# Reshaping a nanobody against a pentapeptide repeat protein

The target is a bacterial pentapeptide repeat-containing protein: MGLRKPKSIKHNGTSLADILEAHERFFSGKDGGVRADLTGADLSYADLSGANLSGTILRNANLEGTDLRKAKLPGADLSGANLRKADLRNTDMTEAMLPGADLTEAQASGVEFFRCDLSNVNFQRAHLRNVNLRLANVSGAKFSGADMGVAILRETDLTGADLSGVELSTALLPRGFTLPQAAKKSA

The starting binder is a nanobody: QVQLQESGGGLVQPGGSLRLSCAASGFTISKSFMSWVRQAPGEGREWVSSIIGREGFTYYADSVKGRFTIARDNVKNTLYLLMDSLKSDDTAVYYCARQPRSSPEYDSWGQGTQVTVSS

Modelled complex:
Amino acid sequence: MGLRKPKSIKHNGTSLADILEAHERFFSGKDGGVRADLTGADLSYADLSGANLSGTILRNANLEGTDLRKAKLPGADLSGANLRKADLRNTDMTEAMLPGADLTEAQASGVEFFRCDLSNVNFQRAHLRNVNLRLANVSGAKFSGADMGVAILRETDLTGADLSGVELSTALLPRGFTLPQAAKKSA
Amino acid sequence: QVQLQESGGGLVQPGGSLRLSCAASGFTISKSFMSWVRQAPGEGREWVSSIIGREGFTYYADSVKGRFTIARDNVKNTLYLLMDSLKSDDTAVYYCARQPRSSPEYDSWGQGTQVTVSS
């Protein structure tokens, strides 16, 4: 069973392939360039591996099961997006906004979350090995059941994050960090 | 209220250089997509360059790559366009413009600053 190709996906009557072409033209100054607005788009199970989605608007988009491996999303707006079971391995999300997004069971090993807004994100049971969370806002984020092996958490304020049951012994923790009491007891 | 004010335009010979400034108020420029857009006489507006994010991810139109540099000073909340190797085709009014992170539409424009490249 193959992933959905951009040519076969429509959003508001326009193929995703055409939307992404206009997006590329915007960033090269060519006629017909428009930064992609995929608000509310159904991109579930799409093949977007390696895609240039820099600055893309993906508010409330359905990205469940989408292949985003090695995609570029710096500065993208993924507020409220559904990323359940998405494959995000080695995705660059530097400074992306994901407040309230759902990454339950996402495959997110190696994701660059540097300076992301991840407030209130659901990371339950997500695979977060070797992610870079430096300077990310994780207030209200839920990490229970997530695999955070070797996650980079230096300069990350973990106050307000739910780390219940998360094993952090191999993570690179903030200087002076003290585990919340609940997270210690669950380990 | 959001305000954008350009300065630094002028008359310059081909091959010359200019630095444009855009002072921003009413918002933080590192939290928006900031762009330079130009309009030559009798032409539509042409996107020139954008900068996004605190890291400063930069993008350039093919017509200016290697000659122009977009930059900003987050402390002064000011956007810059450093223009080198200017050509007569660069003659235009240069506008500073903002797109919010959540919309592909420009929602704020400056008044523009004239750049004229002639011998």

The site combines a helical stretch of the target, carrying Phe26 and Phe27, with loops that present charged residues such as Arg35, Glu95 and Arg115. The nanobody meets it with its framework and three binding loops, CDR1 to CDR3. Numbering is sequential along each chain, not by an antibody scheme.

Every structure and binding outcome here is computed, and none is measured. Each variant is built on the best design so far, the incumbent, and compared with it. All substitutions are in the binder.

## 1. Tyr59Val and Gln99Ser

With Tyr59Val and Gln99Ser, the nanobody is predicted to bind much more weakly. Originally, Tyr59 in CDR2 rests against target Phe27, while Gln99 in CDR3 grazes target Phe26 and Arg35. Shorter side chains may leave gaps, but the variant has no reliable placement in which to check.

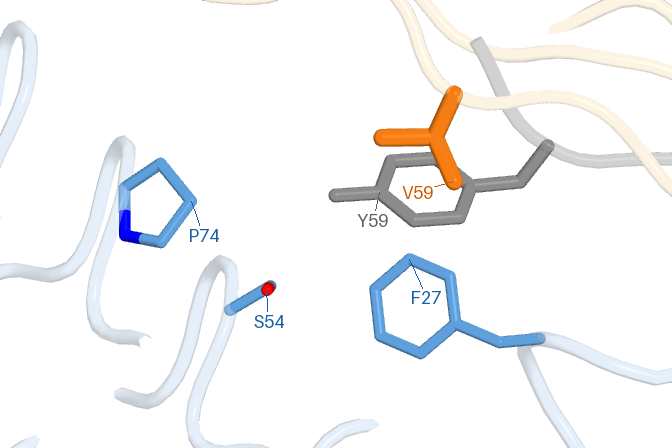
Tyr59Val near target Phe27, Ser54 and Pro74, with the old side chain gray, the new one orange and target residues blue. Each close-up shows one of several predicted models, with close polar atoms joined by dashes; a bond that most other predictions lack is treated as absent in the text.

## 2. Ser102Trp and Pro104His

Ser102Trp and Pro104His, both in CDR3, send computed binding sharply down. Pro104 normally nestles against target Arg35, Asp37 and Ile57, and Ser102 skims the surface nearby. No dependable complex emerges, perhaps because the larger rings crowd the site or the loop needs proline's rigidity.

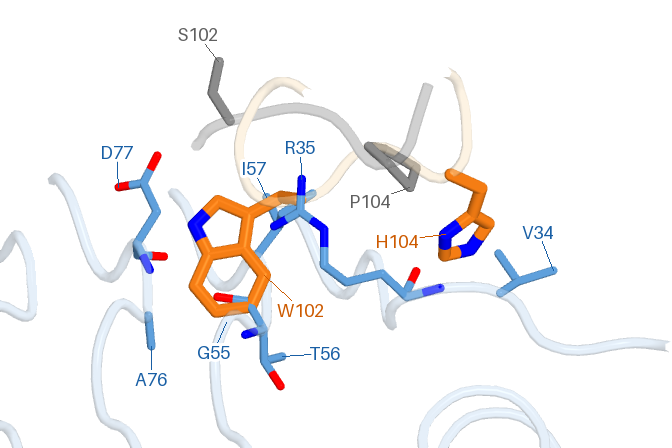
Ser102Trp and Pro104His overlaid on the earlier pose, near target Arg35, Ile57 and Asp77.

## 3. Phe33Gln and Ser102Gln

Pairing Phe33Gln with Ser102Gln is predicted to weaken binding greatly. Phe33 in CDR1 lies against target Phe27, Arg35 and Gly55, and a polar amide may be a poor partner for that phenylalanine. The variant's position is uncertain, and Ser102Gln could contribute too.

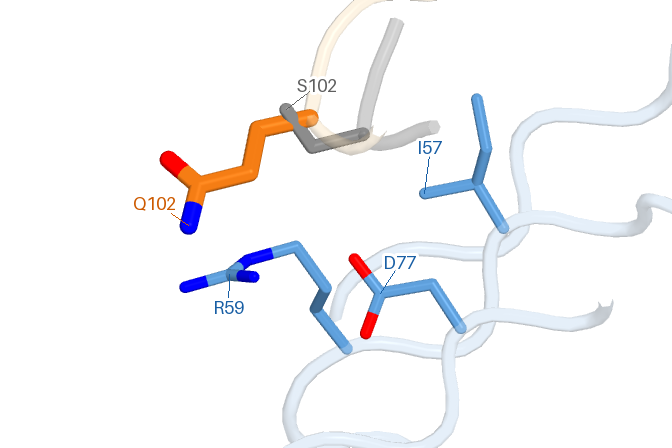
Ser102Gln overlaid on the earlier pose, near target Ile57, Arg59 and Asp77.

## 4. Gly53Ser and Tyr59Trp

The CDR2 variant with Gly53Ser and Tyr59Trp is predicted to bind more tightly and becomes the incumbent. Trp59 keeps the contact with target Phe27 and extends to target Ser54. Ser53 settles against target Glu95, which glycine hardly reached.

Binder Ile52 also meets target Gly75, although binder Arg101 loses its hydrogen bond there. Fuller surface coverage plausibly explains the gain, but neither substitution can be credited alone.

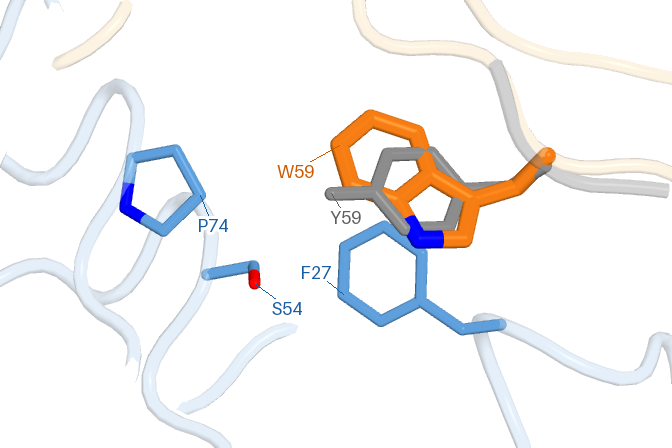
Tyr59Trp beside target Phe27, Ser54 and Pro74.

## 5. Phe57Leu and Gln99Trp

Computed binding goes down steeply with Phe57Leu and Gln99Trp. Leucine replaces a CDR2 ring that touches target Pro74 and Thr94, while tryptophan adds bulk near target Phe26 and Arg35. Without a trustworthy complex, the contacts cannot explain the loss.

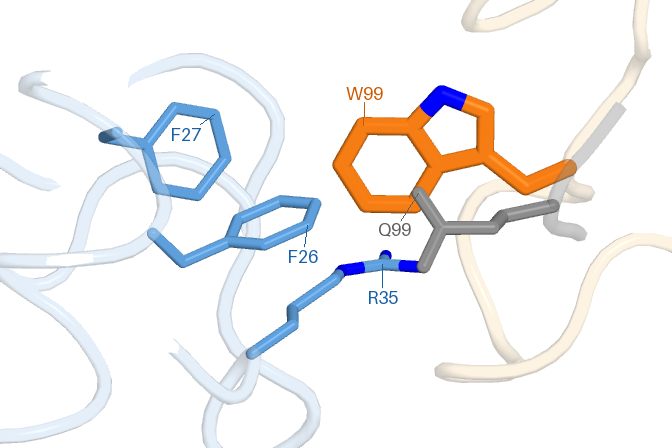
Gln99Trp beside target Phe26, Phe27 and Arg35.

## 6. Phe33Leu and Phe57Gly

Together, Phe33Leu and Phe57Gly are predicted to strengthen binding greatly, and both carry forward. Leu33 keeps hydrophobic contact with target Phe26 and Phe27 but leaves target Arg35. Gly57 gives up the old ring's contacts with target Pro74 and Thr94.

The gains appear elsewhere. Framework Arg72 forms a salt bridge with target Glu95, binder Tyr106 meets target Phe26, and binder Arg101 regains its bond to target Gly75. Meanwhile, binder Arg54 and Glu55 largely disengage. The smaller side chains may let the nanobody settle differently.

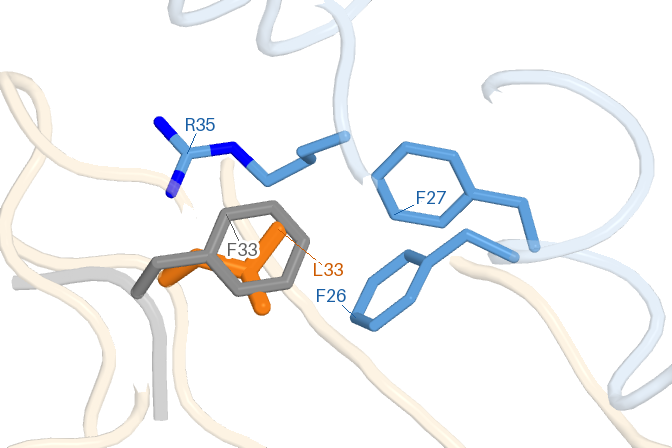
Phe33Leu beside target Phe26, Phe27 and Arg35.

## 7. Gln99Tyr and Pro104Glu

A variant carrying Gln99Tyr and Pro104Glu is predicted to bind far more weakly. In the incumbent, Gln99 hydrogen-bonds to target Arg35, and Pro104 sits against target Asp37. Tyrosine might disrupt the bond and glutamate might repel the aspartate, though the new arrangement is unresolved.

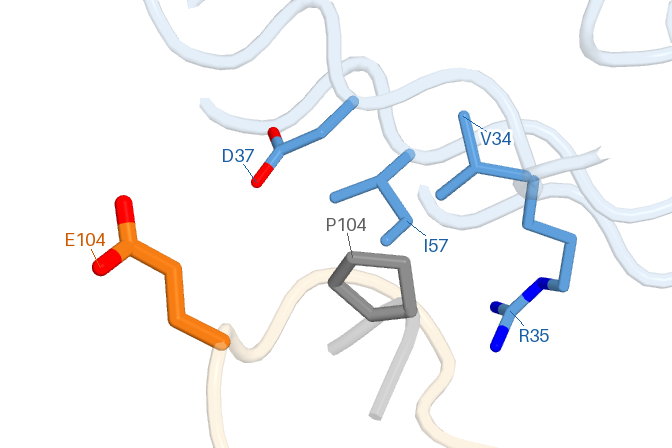
Pro104Glu overlaid on the earlier pose, near target Arg35, Asp37 and Ile57.

## 8. Gly56Ala and Ser102Asn

Gly56Ala and Ser102Asn leave computed binding essentially unchanged, so the incumbent stays. Asn102, small and polar like serine, preserves the contact with target Arg59. In CDR2, Ala56 reaches target Glu95, and Ser53 now hydrogen-bonds to that glutamate. Binder Gln99 loses its bond to target Arg35, possibly offsetting those gains.

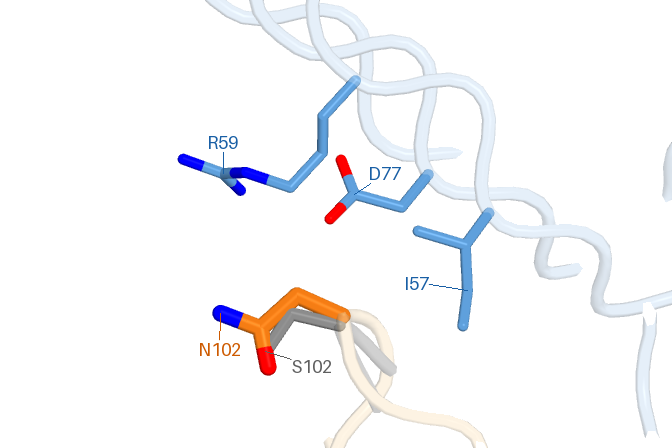
Ser102Asn beside target Ile57, Arg59 and Asp77.

## 9. Trp59Val and Arg101Ala

Trp59Val plus Arg101Ala is predicted to weaken binding severely. Arg101 in CDR3 hydrogen-bonds to the backbone of target Gly75 and Glu95 and leans on target Met97. Alanine cannot supply those side-chain bonds, and valine lacks tryptophan's broad face. Either loss could explain why no convincing complex forms.

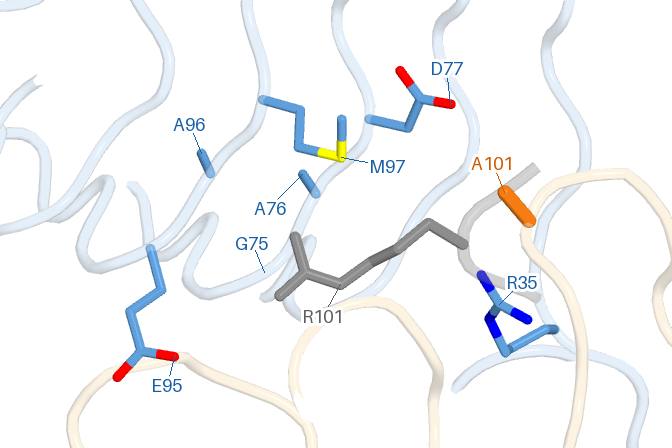
Arg101Ala overlaid on the earlier pose, near target Gly75, Glu95 and Met97.

## 10. Ile52Leu and Gln99Glu

After Ile52Leu and Gln99Glu, computed binding goes far down. Leucine reshapes the CDR2 side chain touching target Gly75. Glutamate might seem a natural partner for target Arg35, but it sacrifices glutamine's hydrogen-bond donor. The variant cannot be placed reliably, so the cause remains open.

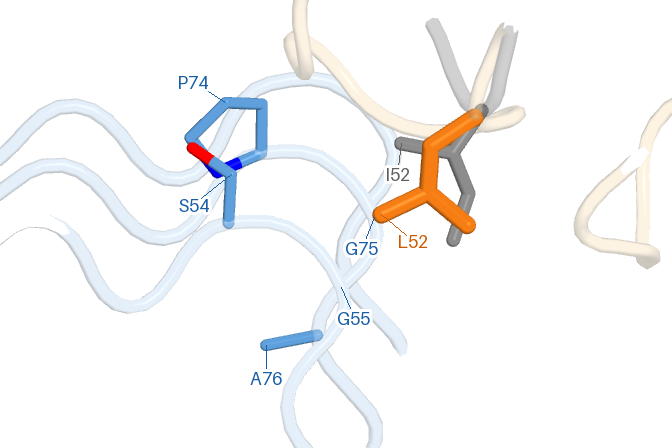
Ile52Leu overlaid on the earlier pose, near target Gly55, Pro74 and Gly75.

## 11. Gly57Ala and Ser102Ile

With Gly57Ala and Ser102Ile, the design is predicted to bind much more weakly. Gly57 has no stable target contact but may permit a useful backbone shape. Isoleucine puts a branched, nonpolar group where serine met target Arg59. Either could matter, since the new geometry is uncertain.

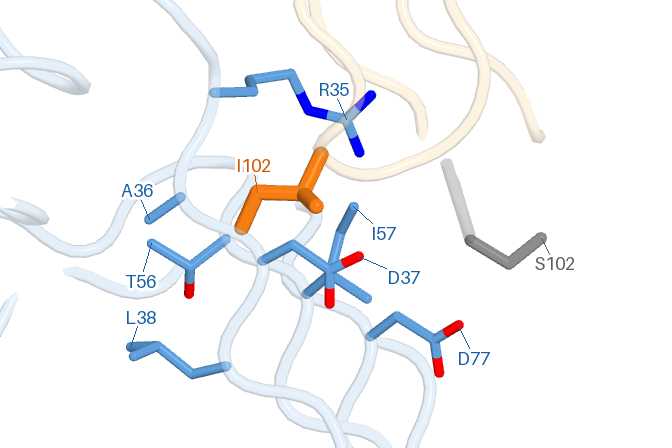
Ser102Ile overlaid on the earlier pose, near target Asp37, Ile57 and Asp77.

## 12. Leu33Met and Glu55Leu

Leu33Met and Glu55Leu bring a large drop in computed binding. Met33 retains target Phe26 and Phe27 and adds target Arg35. Leu55, replacing a scarcely engaged glutamate, reaches target Thr94 and Phe114. However, binder Gln99 loses its bond to target Arg35. Variant 8 tolerates that same loss, so the contacts do not fully explain the drop.

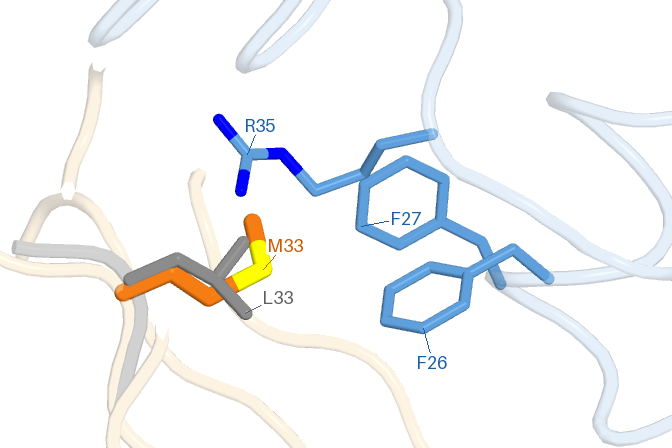
Leu33Met beside target Phe26, Phe27 and Arg35.

## 13. Glu55Tyr and Ser103Trp

Combining Glu55Tyr and Ser103Trp is predicted to weaken binding sharply. Glu55 only brushes target Pro74, whereas Ser103 in CDR3 makes a backbone hydrogen bond to target Arg35. A bulky ring could displace that backbone, although there is no credible placement to confirm it.

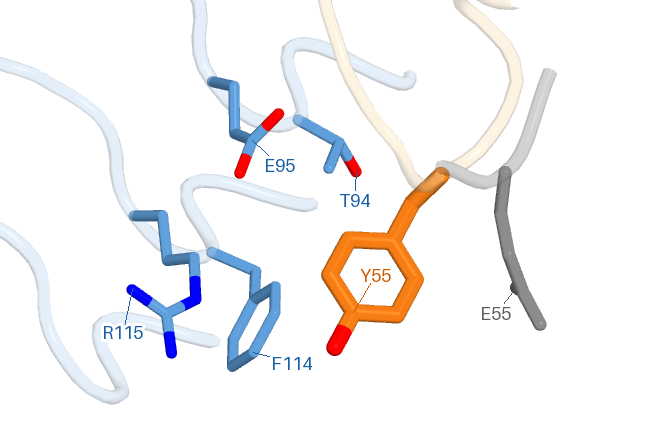
Glu55Tyr beside target Thr94, Glu95, Phe114 and Arg115.

## 14. Ile52Leu and Gln99Met

Computed binding falls a long way with Ile52Leu and Gln99Met. Methionine is roughly glutamine's size but lacks the amide that bonds to target Arg35, and leucine shifts the branching beside target Gly75. Similar size evidently does not ensure a similar fit, as no well-defined complex results.

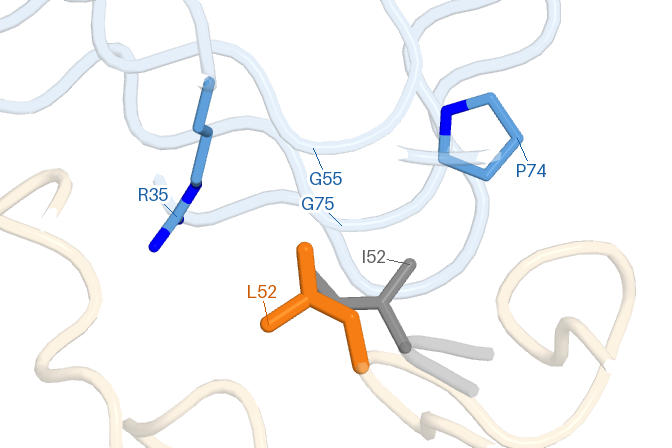
Ile52Leu beside target Gly55, Pro74 and Gly75.

## 15. Ser53Thr and Gln99Met

The Ser53Thr and Gln99Met variant is predicted to bind far more weakly. Thr53 keeps target Glu95 and adds target Pro74. Met99 lies against target Phe26 and Arg35 without the hydrogen bond, while binder Leu33 and Tyr106 both lose target Phe26. Disturbing this hydrophobic cluster may outweigh the added contact.

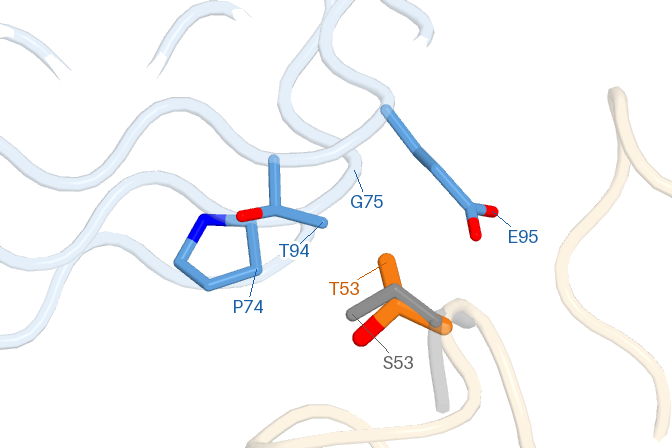
Ser53Thr beside target Pro74, Thr94 and Glu95.

## 16. Arg54Asp and Glu55Val

Arg54Asp and Glu55Val, both in CDR2, are predicted to strengthen binding, and this variant becomes the incumbent. Where arginine only grazed target Glu95, Asp54 forms a salt bridge with target Arg115. Val55 lightly touches target Thr94 and Phe114.

Asp54 is also near the like-charged target Glu95, so removing the neighboring acid at binder position 55 may help. The two effects are not separated.

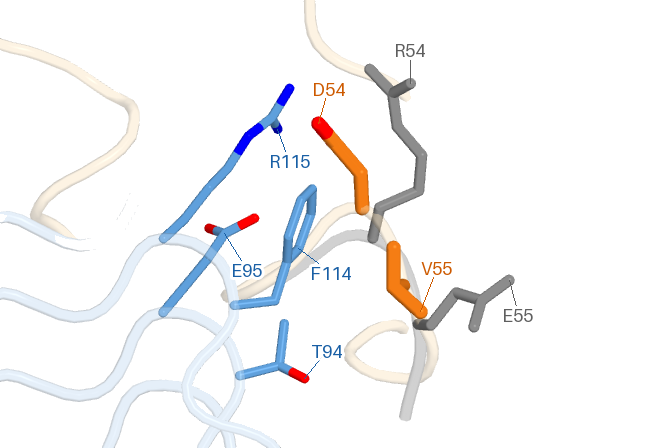
Arg54Asp and Glu55Val beside target Thr94, Glu95, Phe114 and Arg115.

## 17. Trp59Tyr and Arg101His

With Trp59Tyr and Arg101His, computed binding goes down sharply. Tyr59 retains target Phe27 and hydrogen-bonds to target Ser54. His101 keeps target Met97 and bonds to target Asp77, but loses arginine's bonds to target Arg35, Gly75 and Glu95. CDR3 also loses packing at Pro104 and Tyr106, suggesting that arginine helps seat the whole loop.

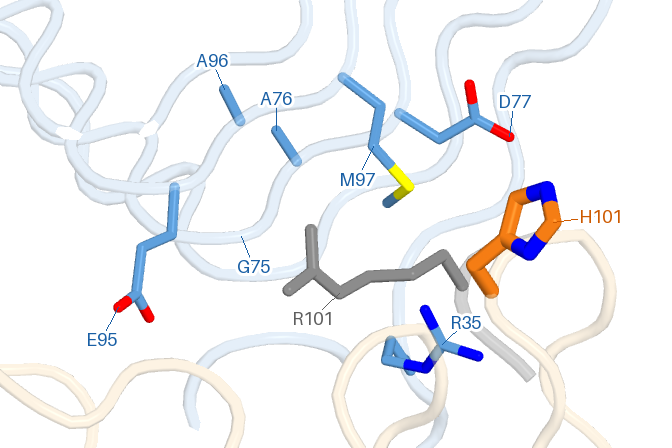
Arg101His beside target Gly75, Asp77, Glu95 and Met97.

## What this target wants from a binder

The best design is variant 16: QVQLQESGGGLVQPGGSLRLSCAASGFTISKSLMSWVRQAPGEGREWVSSIISDVGGTWYADSVKGRFTIARDNVKNTLYLLMDSLKSDDTAVYYCARQPRSSPEYDSWGQGTQVTVSS

It carries Phe33Leu, Gly53Ser, Arg54Asp, Glu55Val, Phe57Gly and Tyr59Trp. Its interface is confidently modelled, and it is predicted to bind much more tightly than the starting nanobody.

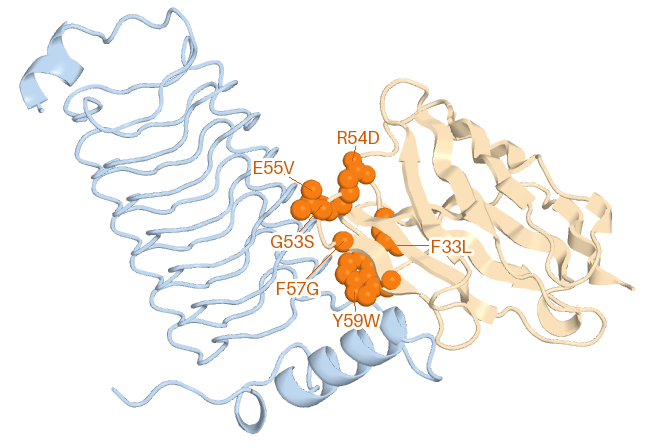
The final complex, with the target pale blue, the binder pale orange and side chains that differ from the start as orange spheres.

Because substitutions come in pairs, preferences at single positions are inferences. Around target Phe26 and Phe27, the predictions favor hydrophobic cover from binder Leu33, Trp47, Trp59 and Tyr106. At the charged patch, they favor complementary partners: binder Arg72 for target Glu95, and binder Asp54 for target Arg115. Elsewhere in CDR2, the preferred combination has isoleucine at 52, serine at 53, valine at 55 and glycine at 57.

They also favor preserving CDR3. Its Gln99 amide and its backbone hydrogen-bond to target Arg35, its long Arg101 reaches the target's backbone, and its Pro104 supplies compact packing. Binder position 102 appears to suit a small polar residue.

The predictions argue against replacing binder Gln99, shortening binder Arg101 or putting bulky rings at binder positions 102 to 104. Extra contacts alone are a poor guide, since the largest computed gain comes with two smaller side chains.